The surface this binder covers on its target, a bacterial VOC family protein, has three parts: an exposed strand, a neighbouring patch of helix and loop, and a long loop near the N-terminus. The binder, a 90-residue miniprotein, pairs its second strand with the target's strand and rests its first helix alongside. Every structure and binding outcome described here comes from computational prediction, not measurement.

Target sequence: MTGAGGAALFGRTHSRRADRDDAVRGGPHPAAAAREMTMAEIDHIVLGARTLEEGAAFVEQHLGVKPRPGGRHEGFGTHNMLLGLGKGTYLEIIAPDPEQPEPAHARLFDLDDPATKVMLEAEPRLLAWVARTPVMDAVVSRLGHRAGEVREMSRGDLHWRMAFPPQRQDMDNLIPALIEWKGEGASFRLPDSHVRLLHLEAEHPEADAVRAALADRGLDEALKVRRSPHARLVARLRRADGQEVTLSSG

Starting binder: SEEKMYTITLSFEGKKLKVLIETNSDDEEDEKLPKKLVNKIFALYDTYKAEGKTIKEFMEAAAELIKKFFKENGLFYDENEDFSSDERLN

A model of the two together, with the target as the first chain:
């Protein structure tokens, strides 16, 4: 039970009188459910592509499996496909949706940025990642405006809250958006792909600032951060056949 | 009518706080109450970490927070363990 930091069992609550007046103080009561929570952890990684078709082909070529249909982000001008990566994580393939009107605001993840468009002409690339938290209110309270605006979102019977860091504070998309699922997240809807995310890595000239921003979100152990002249997000994955594959932002 | 029980265990892996919640119920009200408490515990953790407090100081403050929270919500509680770690949170 005790690790380096120690542990404590804090209190049991009791709301029923009759079962506490027996001569025995009461034996163990089986727990109906148990949940272990940390402040935040990786939820998904985001692969950008010029079209979903090109993104899906890239994923099949490199990871050996076809991604599943996702949905449309109505009013945001994007649509996606998804691939499960184990442990409640997944890969989102996202692209502009040509069947939607031009959105009033720039598409997320810099998809409308000319530099991003040039990079995606060569091939699909990681653009960002998203972290999930069961305690959005606590994290937002600590971050203040640095969390960005919390928005409630839904798609079908999936419901969540989401907050994107302001663009000037996302450190080239290395600081993640936060998502708080109501219930189980999108990954629970995905068949097992047998592809696994081994870990994420980040490179940035301001590596200490990246580490500090991640620590403020409880994500200081979510990925390795290294100083480098260029910003870069790197995902190490393993295919069903055991081959390791790297996806990156460039 | 059935006894509603929550067991809340705080533990550390190094300096990382883990909160384990166990319940004998899936009632909606039972879900809401522990979520409020967990948010308060993580808010306290963030404050104490920023102030450079020790794990022991945090766990003592958390014990008081949990005791107060249950009292305010009309629940009994059993306090079961002491902490002895002087390691700093930051």
């Amino acid at each position: 039970m005790t690790g380096a930091g120690g542990a404590a069992l804090f209190g049991r609550t009791h709301s029923r009188r009759a079962d506490r007046d027996d001569a025995v103080r009461g034996g163990p009561h089986p727990a109906a459910a148990a949940r272990e929570m940390t402040m935040a952890e990786i939820d998904h990684i985001v692969l950008g592509a010029r079209t979903l078709e090109e993104g899906a082909a890239f994923v099949e070529q490199h990871l050996g499996v076809k991604p599943r249909p996702g949905g449309r982000h109505e009013g945001f001008g994007t649509h996606n496909m998804l691939l499960g990566l184990g442990k409640g994580t997944y890969l989102e393939i996202i692209a502009p949706d040509p069947e939607q009107p031009e959105p009033a605001h720039a598409r997320l993840f810099d998809l409308d940025d000319p530099a991003t468009k040039v990079m995606l002409e060569a091939e699909p690339r990681l653009l960002a990642w998203v972290a999930r938290t069961p305690v959005m209110d606590a994290v937002v309270s600590r971050l203040g405006h640095r969390a960005g605006e919390v928005r409630e979102m839904s798609r079908g019977d999936l419901h969540w809250r989401m907050a994107f860091p302001p663009q000037r504070q996302d450190m080239d998309n290395l600081i993640p958006a936060l998502i708080e699922w109501k219930g189980e997240g999108a990954s629970f809807r995905l068949p097992d792909s047998h592809v696994r995310l081994l870990h994420l890595e980040a490179e940035h000239p301001e590596a200490d600032a990246v580490r500090a921003a991640l620590a403020d979100r409880g994500l200081d152990e979510a990925l390795k951060v290294r100083r480098s002249p260029h910003a870069r997000l790197v995902a190490r994955l393993r295919r069903a056949d055991g081959q390791e594959v790297t996806l990156s932002s460039g | 009518s059935e006894e509603k029980m929550y067991t809340i265990t705080l533990s550390f892996e190094g300096k990382k706080l883990k909160v384990l919640i166990e319940t004998n119920s899936d009632d909606e009200e039972d879900e809401k109450l522990p979520k409020k408490l967990v948010n308060k515990i993580f808010a306290l953790y963030d404050t104490y970490k920023a102030e450079g407090k020790t794990i022991k100081e945090f766990m003592e403050a958390a014990a008081e927070l949990i005791k107060k929270f249950f009292k305010e919500n009309g629940l009994f509680y059993d306090e079961n363990e002491d902490f002895s770690s002087d390691e700093r949170l930051n």

Each step mutates the parent sequence, meaning the best binder so far, and mutations carry forward only if they improve on it.

In the first step, D46L appears strongly beneficial to predicted binding. The aspartate, on the binder's first helix, lies against target R142. Leucine keeps that contact and adds target M39, while binder K49 gains a salt bridge to target D220. A nearby arginine might seem to call for an acid, but its stem is nonpolar, and together with methionine it probably suits leucine better. D46L joins the parent sequence.

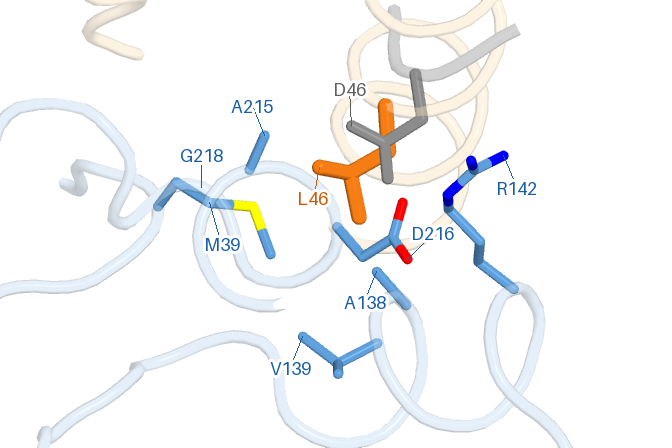
D46L near target M39 and R142, with the old side chain gray, the new one orange and target residues blue. Only one of the repeated predictions is pictured each time, with dashes for its possible hydrogen bonds; the text follows the consensus of the predictions, so the two can differ.

Judged against the parent sequence, M5I confers no appreciable change in predicted binding. This loop residue still meets target H14 and now reaches H29, but binder F76 loses target R16. The gain and loss may cancel, and methionine stays.

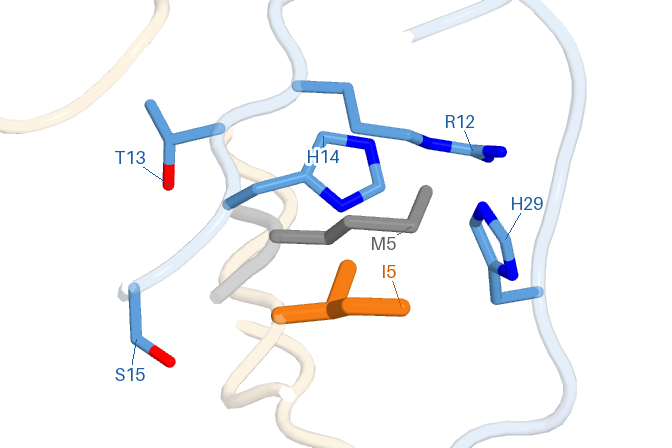
M5I beside target H14 and H29.

The I21L variant's modelled hold on the target is much firmer than that of the parent sequence. Both isomers, on the binder's second strand, hydrogen-bond backbone to backbone with target R35 and press against target M37. Elsewhere, binder Y6 replaces Y77 against target T13. These contacts do not explain so large a gain, though leucine's shape may fit better. I21L is kept.

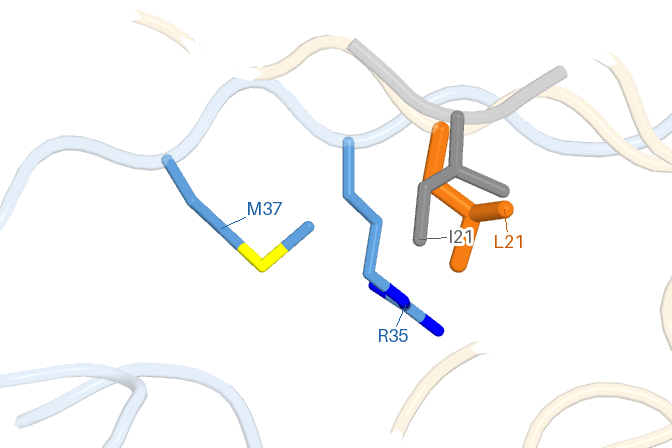
I21L beside target R35 and M37.

With D82F, the binder's predicted affinity holds steady. On the third strand, aspartate only grazes target A8 and phenylalanine only grazes target A7, so the ring finds little to cover. Backbone hydrogen bonds from binder I8 and L10 to target G11 and L9 disappear at no evident cost. The mutation is dropped.

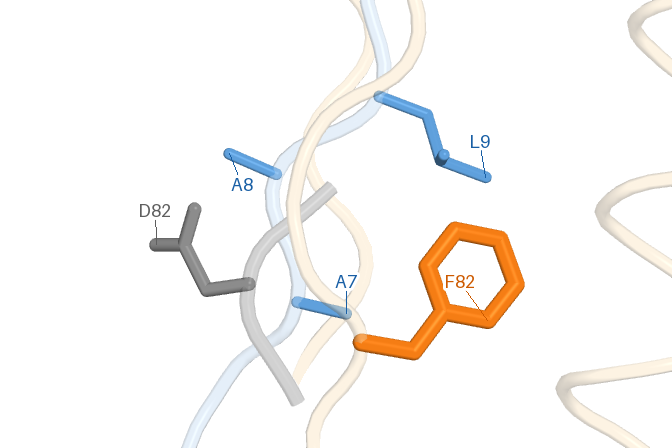
D82F near target A7, A8 and L9.

Adding K35M+E79I should make binding tighter, according to the prediction. On the first helix, lysine 35 forms a salt bridge with target E180 and a hydrogen bond to the backbone of target P134; methionine instead lies against target R35 and M37. On the third strand, position 79 leaves target L9 and skims target R17 and A18. The binder shifts, bringing its T23 against target A33 and shedding contacts with target F10, R12 and T13. Better packing along the target strand is a plausible cause, but neither mutation can be credited alone. Both carry forward.

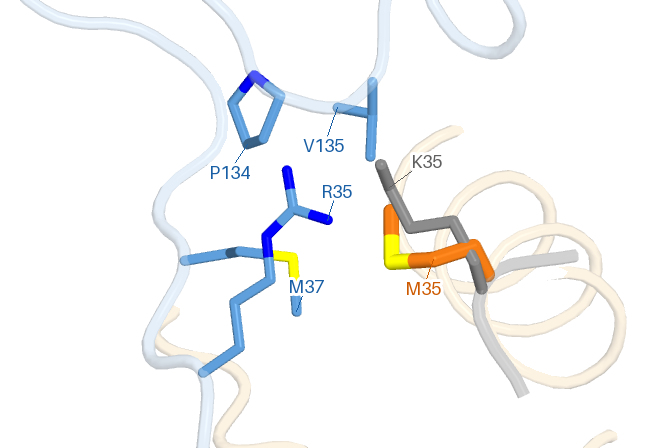
K35M near target R35, M37 and P134, with the old binder laid onto the new pose.

V19S+L46F appears severely detrimental to predicted binding. Serine preserves the second strand's backbone bond to target M37, and phenylalanine reaches beyond target M39 and R142 to D216 and R217. However, the binder moves, and its N39, F42 and A43 lose contact with target D137, M37 and A138, respectively. The ring may displace the helix, or serine may support the strand poorly. Neither is kept.

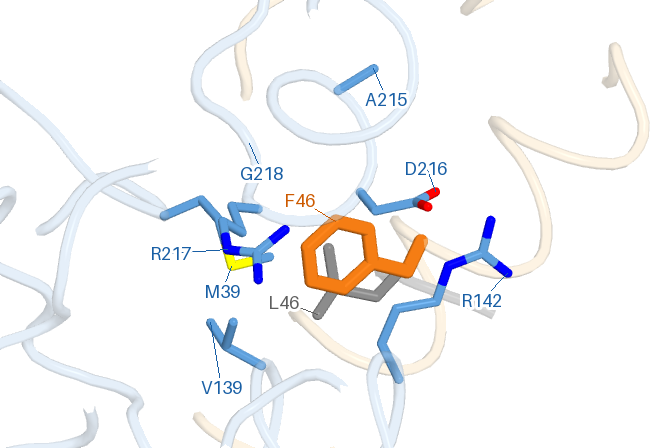
L46F among target M39, R142, D216 and R217.

Relative to the parent sequence, L17P+E81K confers diminished binding in the model. Before and after, position 17 only brushes the target around M37 and T38, while the faint contact at 81 moves from target H14, S15 and R16 to R17 as the binder repositions. Proline lacks a backbone NH and may distort the second strand, although the charge reversal could also matter. The pair is set aside.

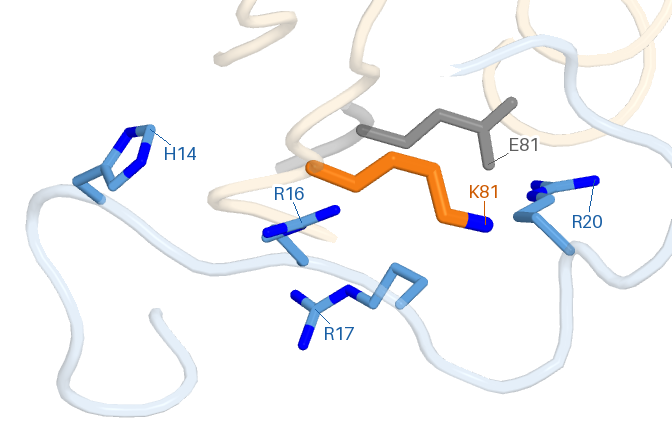
E81K near target H14, R16 and R17.

The L46Y variant's predicted hold is looser than that of the parent sequence. Tyrosine retains target M39 and R142, reaches target D216 and R217, and hydrogen-bonds to the D216 backbone. Yet binder N39 and A43 lose their packing against target D137 and A138, as in the phenylalanine variant. An aromatic ring here seems to buy its extra contacts by unseating the helix. Leucine stays.

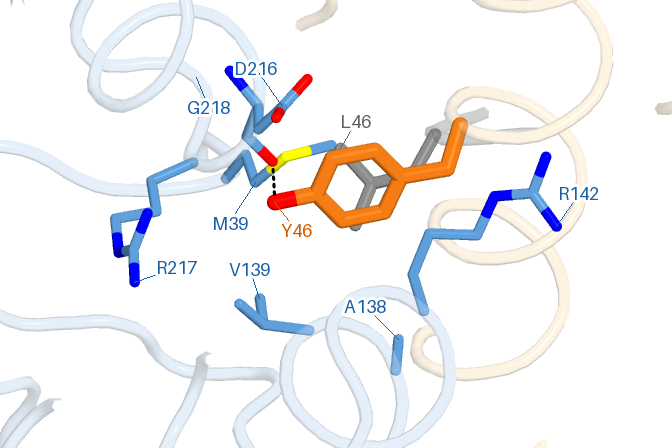
L46Y among target M39, A138, R142 and D216.

When the binder is modified through M5L+V19M, its computed affinity falls sharply. Position 5, which now rests against target R25, keeps that contact, and position 19 keeps its backbone bond to target M37. Binder Y45 even gains target M39. The contacts do not explain the loss, though this is another poor variant lacking valine 19. It is discarded.

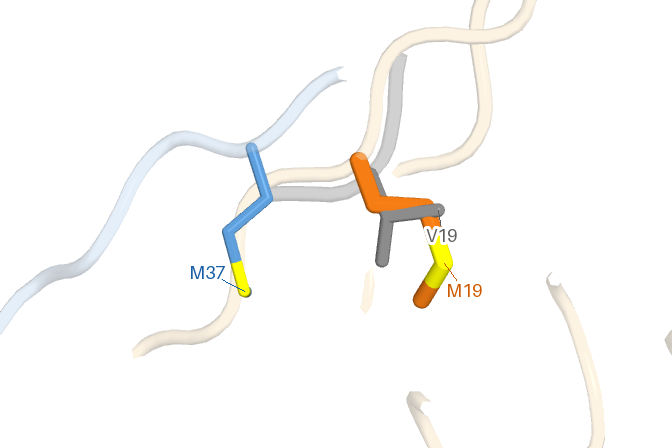
V19M beside target M37, with the old binder laid onto the new pose.

Adding M59R+D82N is expected to make binding weaker. Position 59, on the second helix, has no stable target contact in either form. Asparagine 82 trades a glancing contact with target H14 for a hydrogen bond to the backbone of target G6. The binder shifts, loosening its T23 from target A33 and its N39 from target D137. Arginine might disturb the binder's own fold, but the two effects cannot be separated. Neither carries forward.

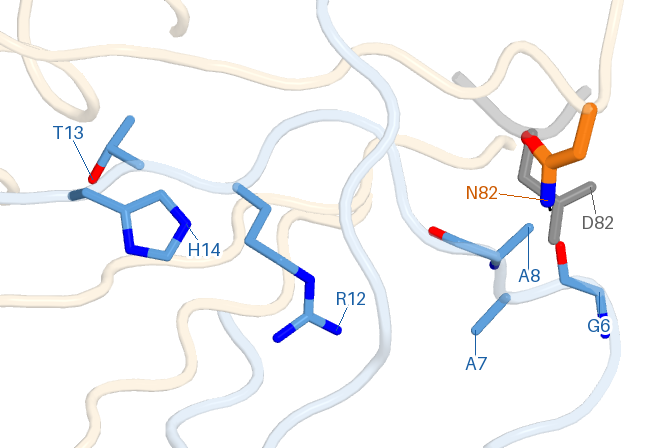
D82N near target G6 and H14.

V19Q appears highly detrimental to predicted binding. The backbone bond to target M37 survives, but the binder resettles, regaining target F10, R12 and T13 while its T23 loses packing with target A33 and its N39 lets go of target D137. This step isolates position 19. Valine branches at its beta carbon, which favors strand geometry, and serine, methionine and glutamine all lack that branch, so valine may hold the pairing strand in shape. It is retained.

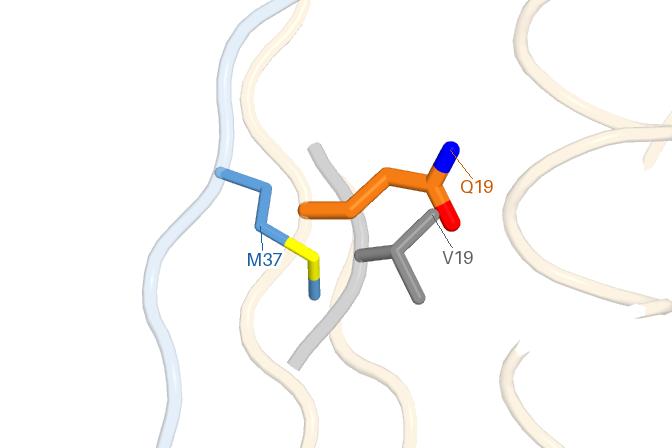
V19Q beside target M37.

Compared with the parent sequence, E3D confers no real change in computed binding. Shortening this loop side chain removes marginal contacts with target R20 and R25, and binder K18 gains a salt bridge to target E36 without evident benefit. Glutamate stays.

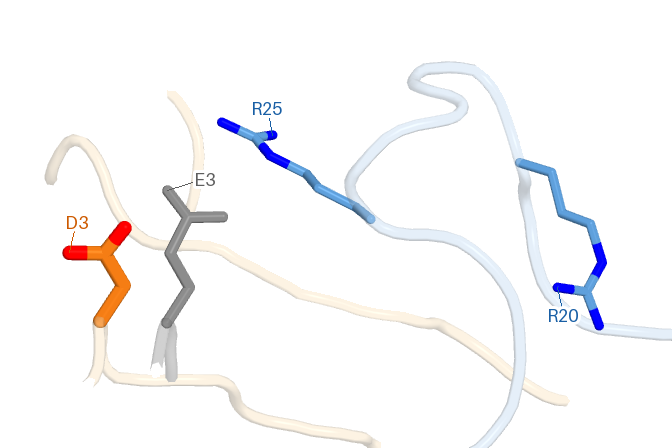
E3D near target R20 and R25.

The E3D+K18Y variant's modelled hold is neither firmer nor looser than that of the parent sequence. Aspartate 3 again makes no lasting contact. On the second strand, tyrosine settles against target E36 and T38, which lysine only skimmed, and the backbone of binder L17 gains a hydrogen bond to target T38. Since E3D alone is neutral, these additions seem to be worth little. Neither mutation is kept.

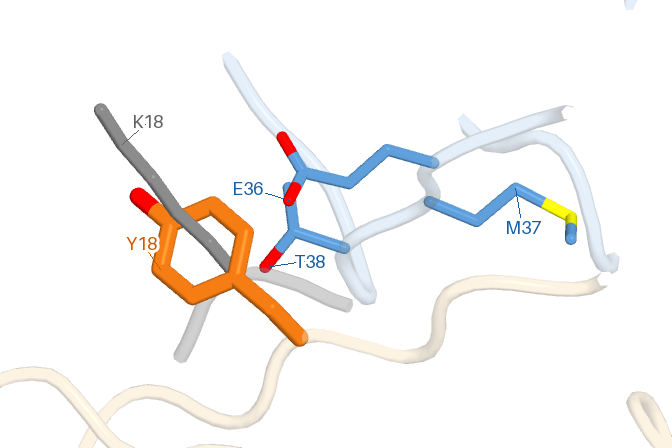
K18Y beside target E36, M37 and T38.

With D78E, predicted affinity stays level. The longer acid, on the third strand, gives up a salt bridge with target R17 and only grazes target S15 and R16. A new backbone bond between binder I79 and target R16 may compensate, or the bridge may matter little. The parent sequence stands.

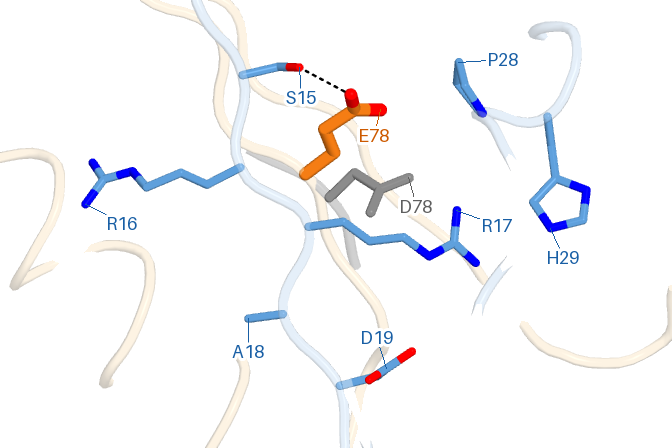
D78E near target S15, R16 and R17.

Adding N39H should weaken binding, the model predicts. Asparagine, on the first helix, nestles against target V135 and D137 and hydrogen-bonds to the backbone of target D137 and A138. Histidine keeps the packing but loses those bonds, and binder A43 parts from target A138. The ring probably cannot reproduce the small amide's bonding geometry, and asparagine remains.

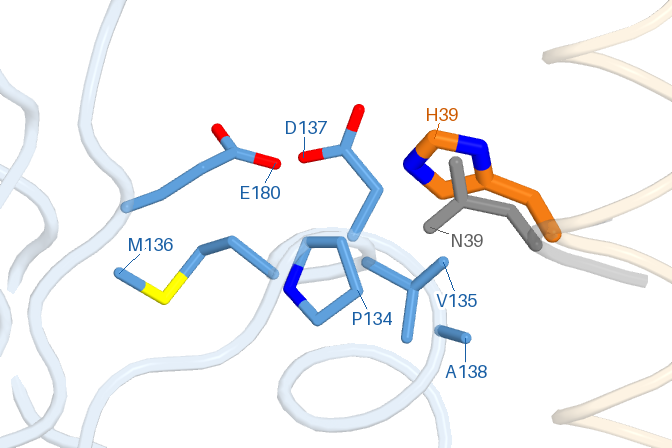
N39H among target V135, D137 and A138.

F76K appears inconsequential for predicted binding. The phenylalanine, in a binder loop, lies against target R20 and R25, whereas lysine finds no steady partner. That contact with the target's long loop seems dispensable. The mutation is not adopted.

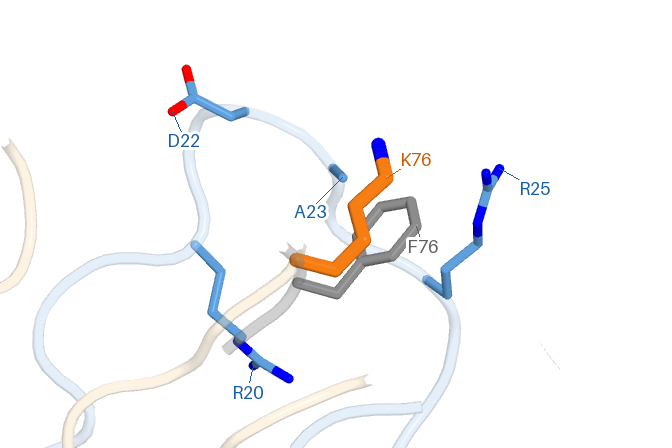
F76K near target R20 and R25.

Judged against the parent sequence, E22L+M35I confers diminished predicted binding. Leucine 22, on the second strand, meets target A31 and A34 just as glutamate does. Isoleucine 35 keeps target M37 but loses target R35, and the binder shifts, its T23 no longer nestling against target A33. Methionine's longer reach may matter, though E22L could share the blame. Both mutations are dropped.

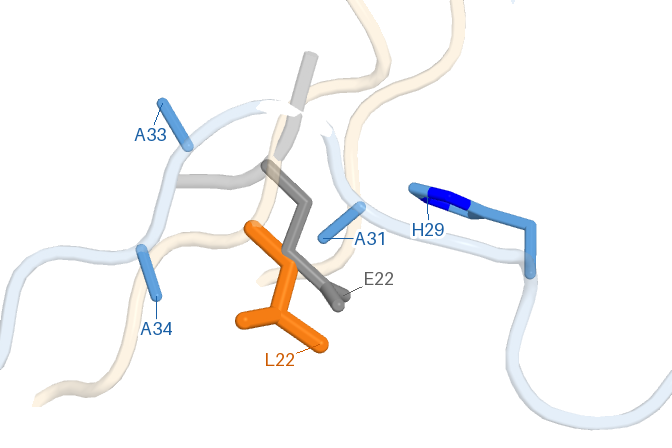
E22L beside target A31, A33 and A34.

The D78G variant's predicted hold matches that of the parent sequence. Glycine removes the salt bridge to target R17 and the binder shifts, with no apparent penalty. Taken with D78E, this suggests the bridge contributes little. The parent sequence is unchanged.

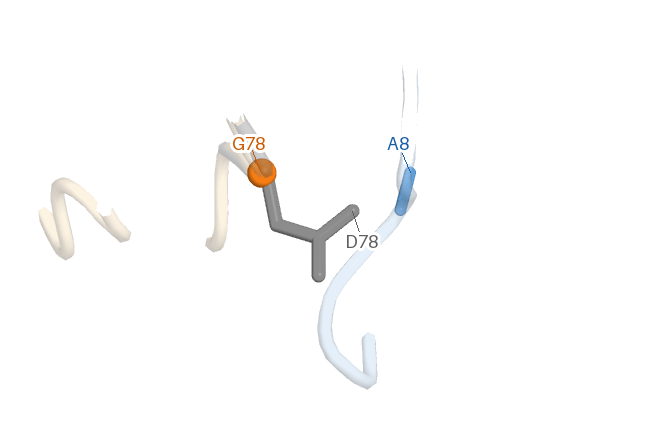
D78G with target A8, the old binder laid onto the new pose.

The best design of the series carries I21L+K35M+D46L+E79I and is predicted to bind far better than the starting binder.

Final binder: SEEKMYTITLSFEGKKLKVLLETNSDDEEDEKLPMKLVNKIFALYLTYKAEGKTIKEFMEAAAELIKKFFKENGLFYDINEDFSSDERLN

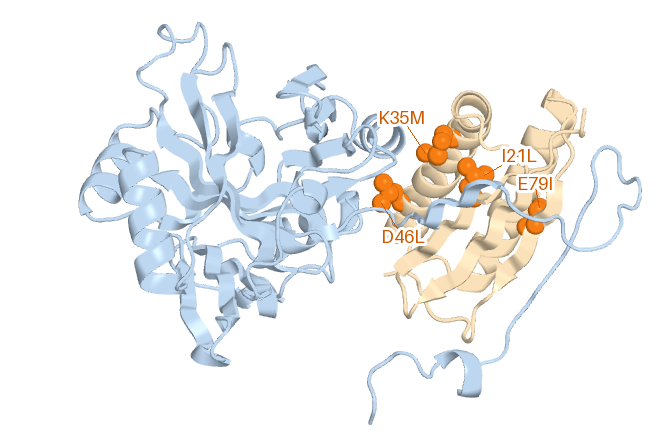
The whole final complex, with the target pale blue, the binder pale orange and side chains that differ from the start as orange spheres.

The predictions favor a binder whose residues 19, 21 and 23 pair backbone to backbone with the target strand from A32 to M37. On that binder strand they prefer valine at 19 and leucine at 21. On the first helix they favor asparagine at 39 for the backbone of target D137 and A138, and a medium-sized aliphatic residue, leucine, at 46 against target M39 and R142. Methionine at 35 seems to suit target R35 and M37, though it is only tested alongside other mutations. Binder V38 and F42, never varied, complete the nonpolar cover over target M37.

The predictions argue against replacing binder V19, putting an aromatic ring at 46 or histidine at 39, and, less certainly, introducing proline into the pairing strand. Single mutations at binder positions 3, 5, 76, 78 and 82, near the target's long loop, make little difference. An added contact there or elsewhere seems to count for less than keeping the strand paired and the helix seated.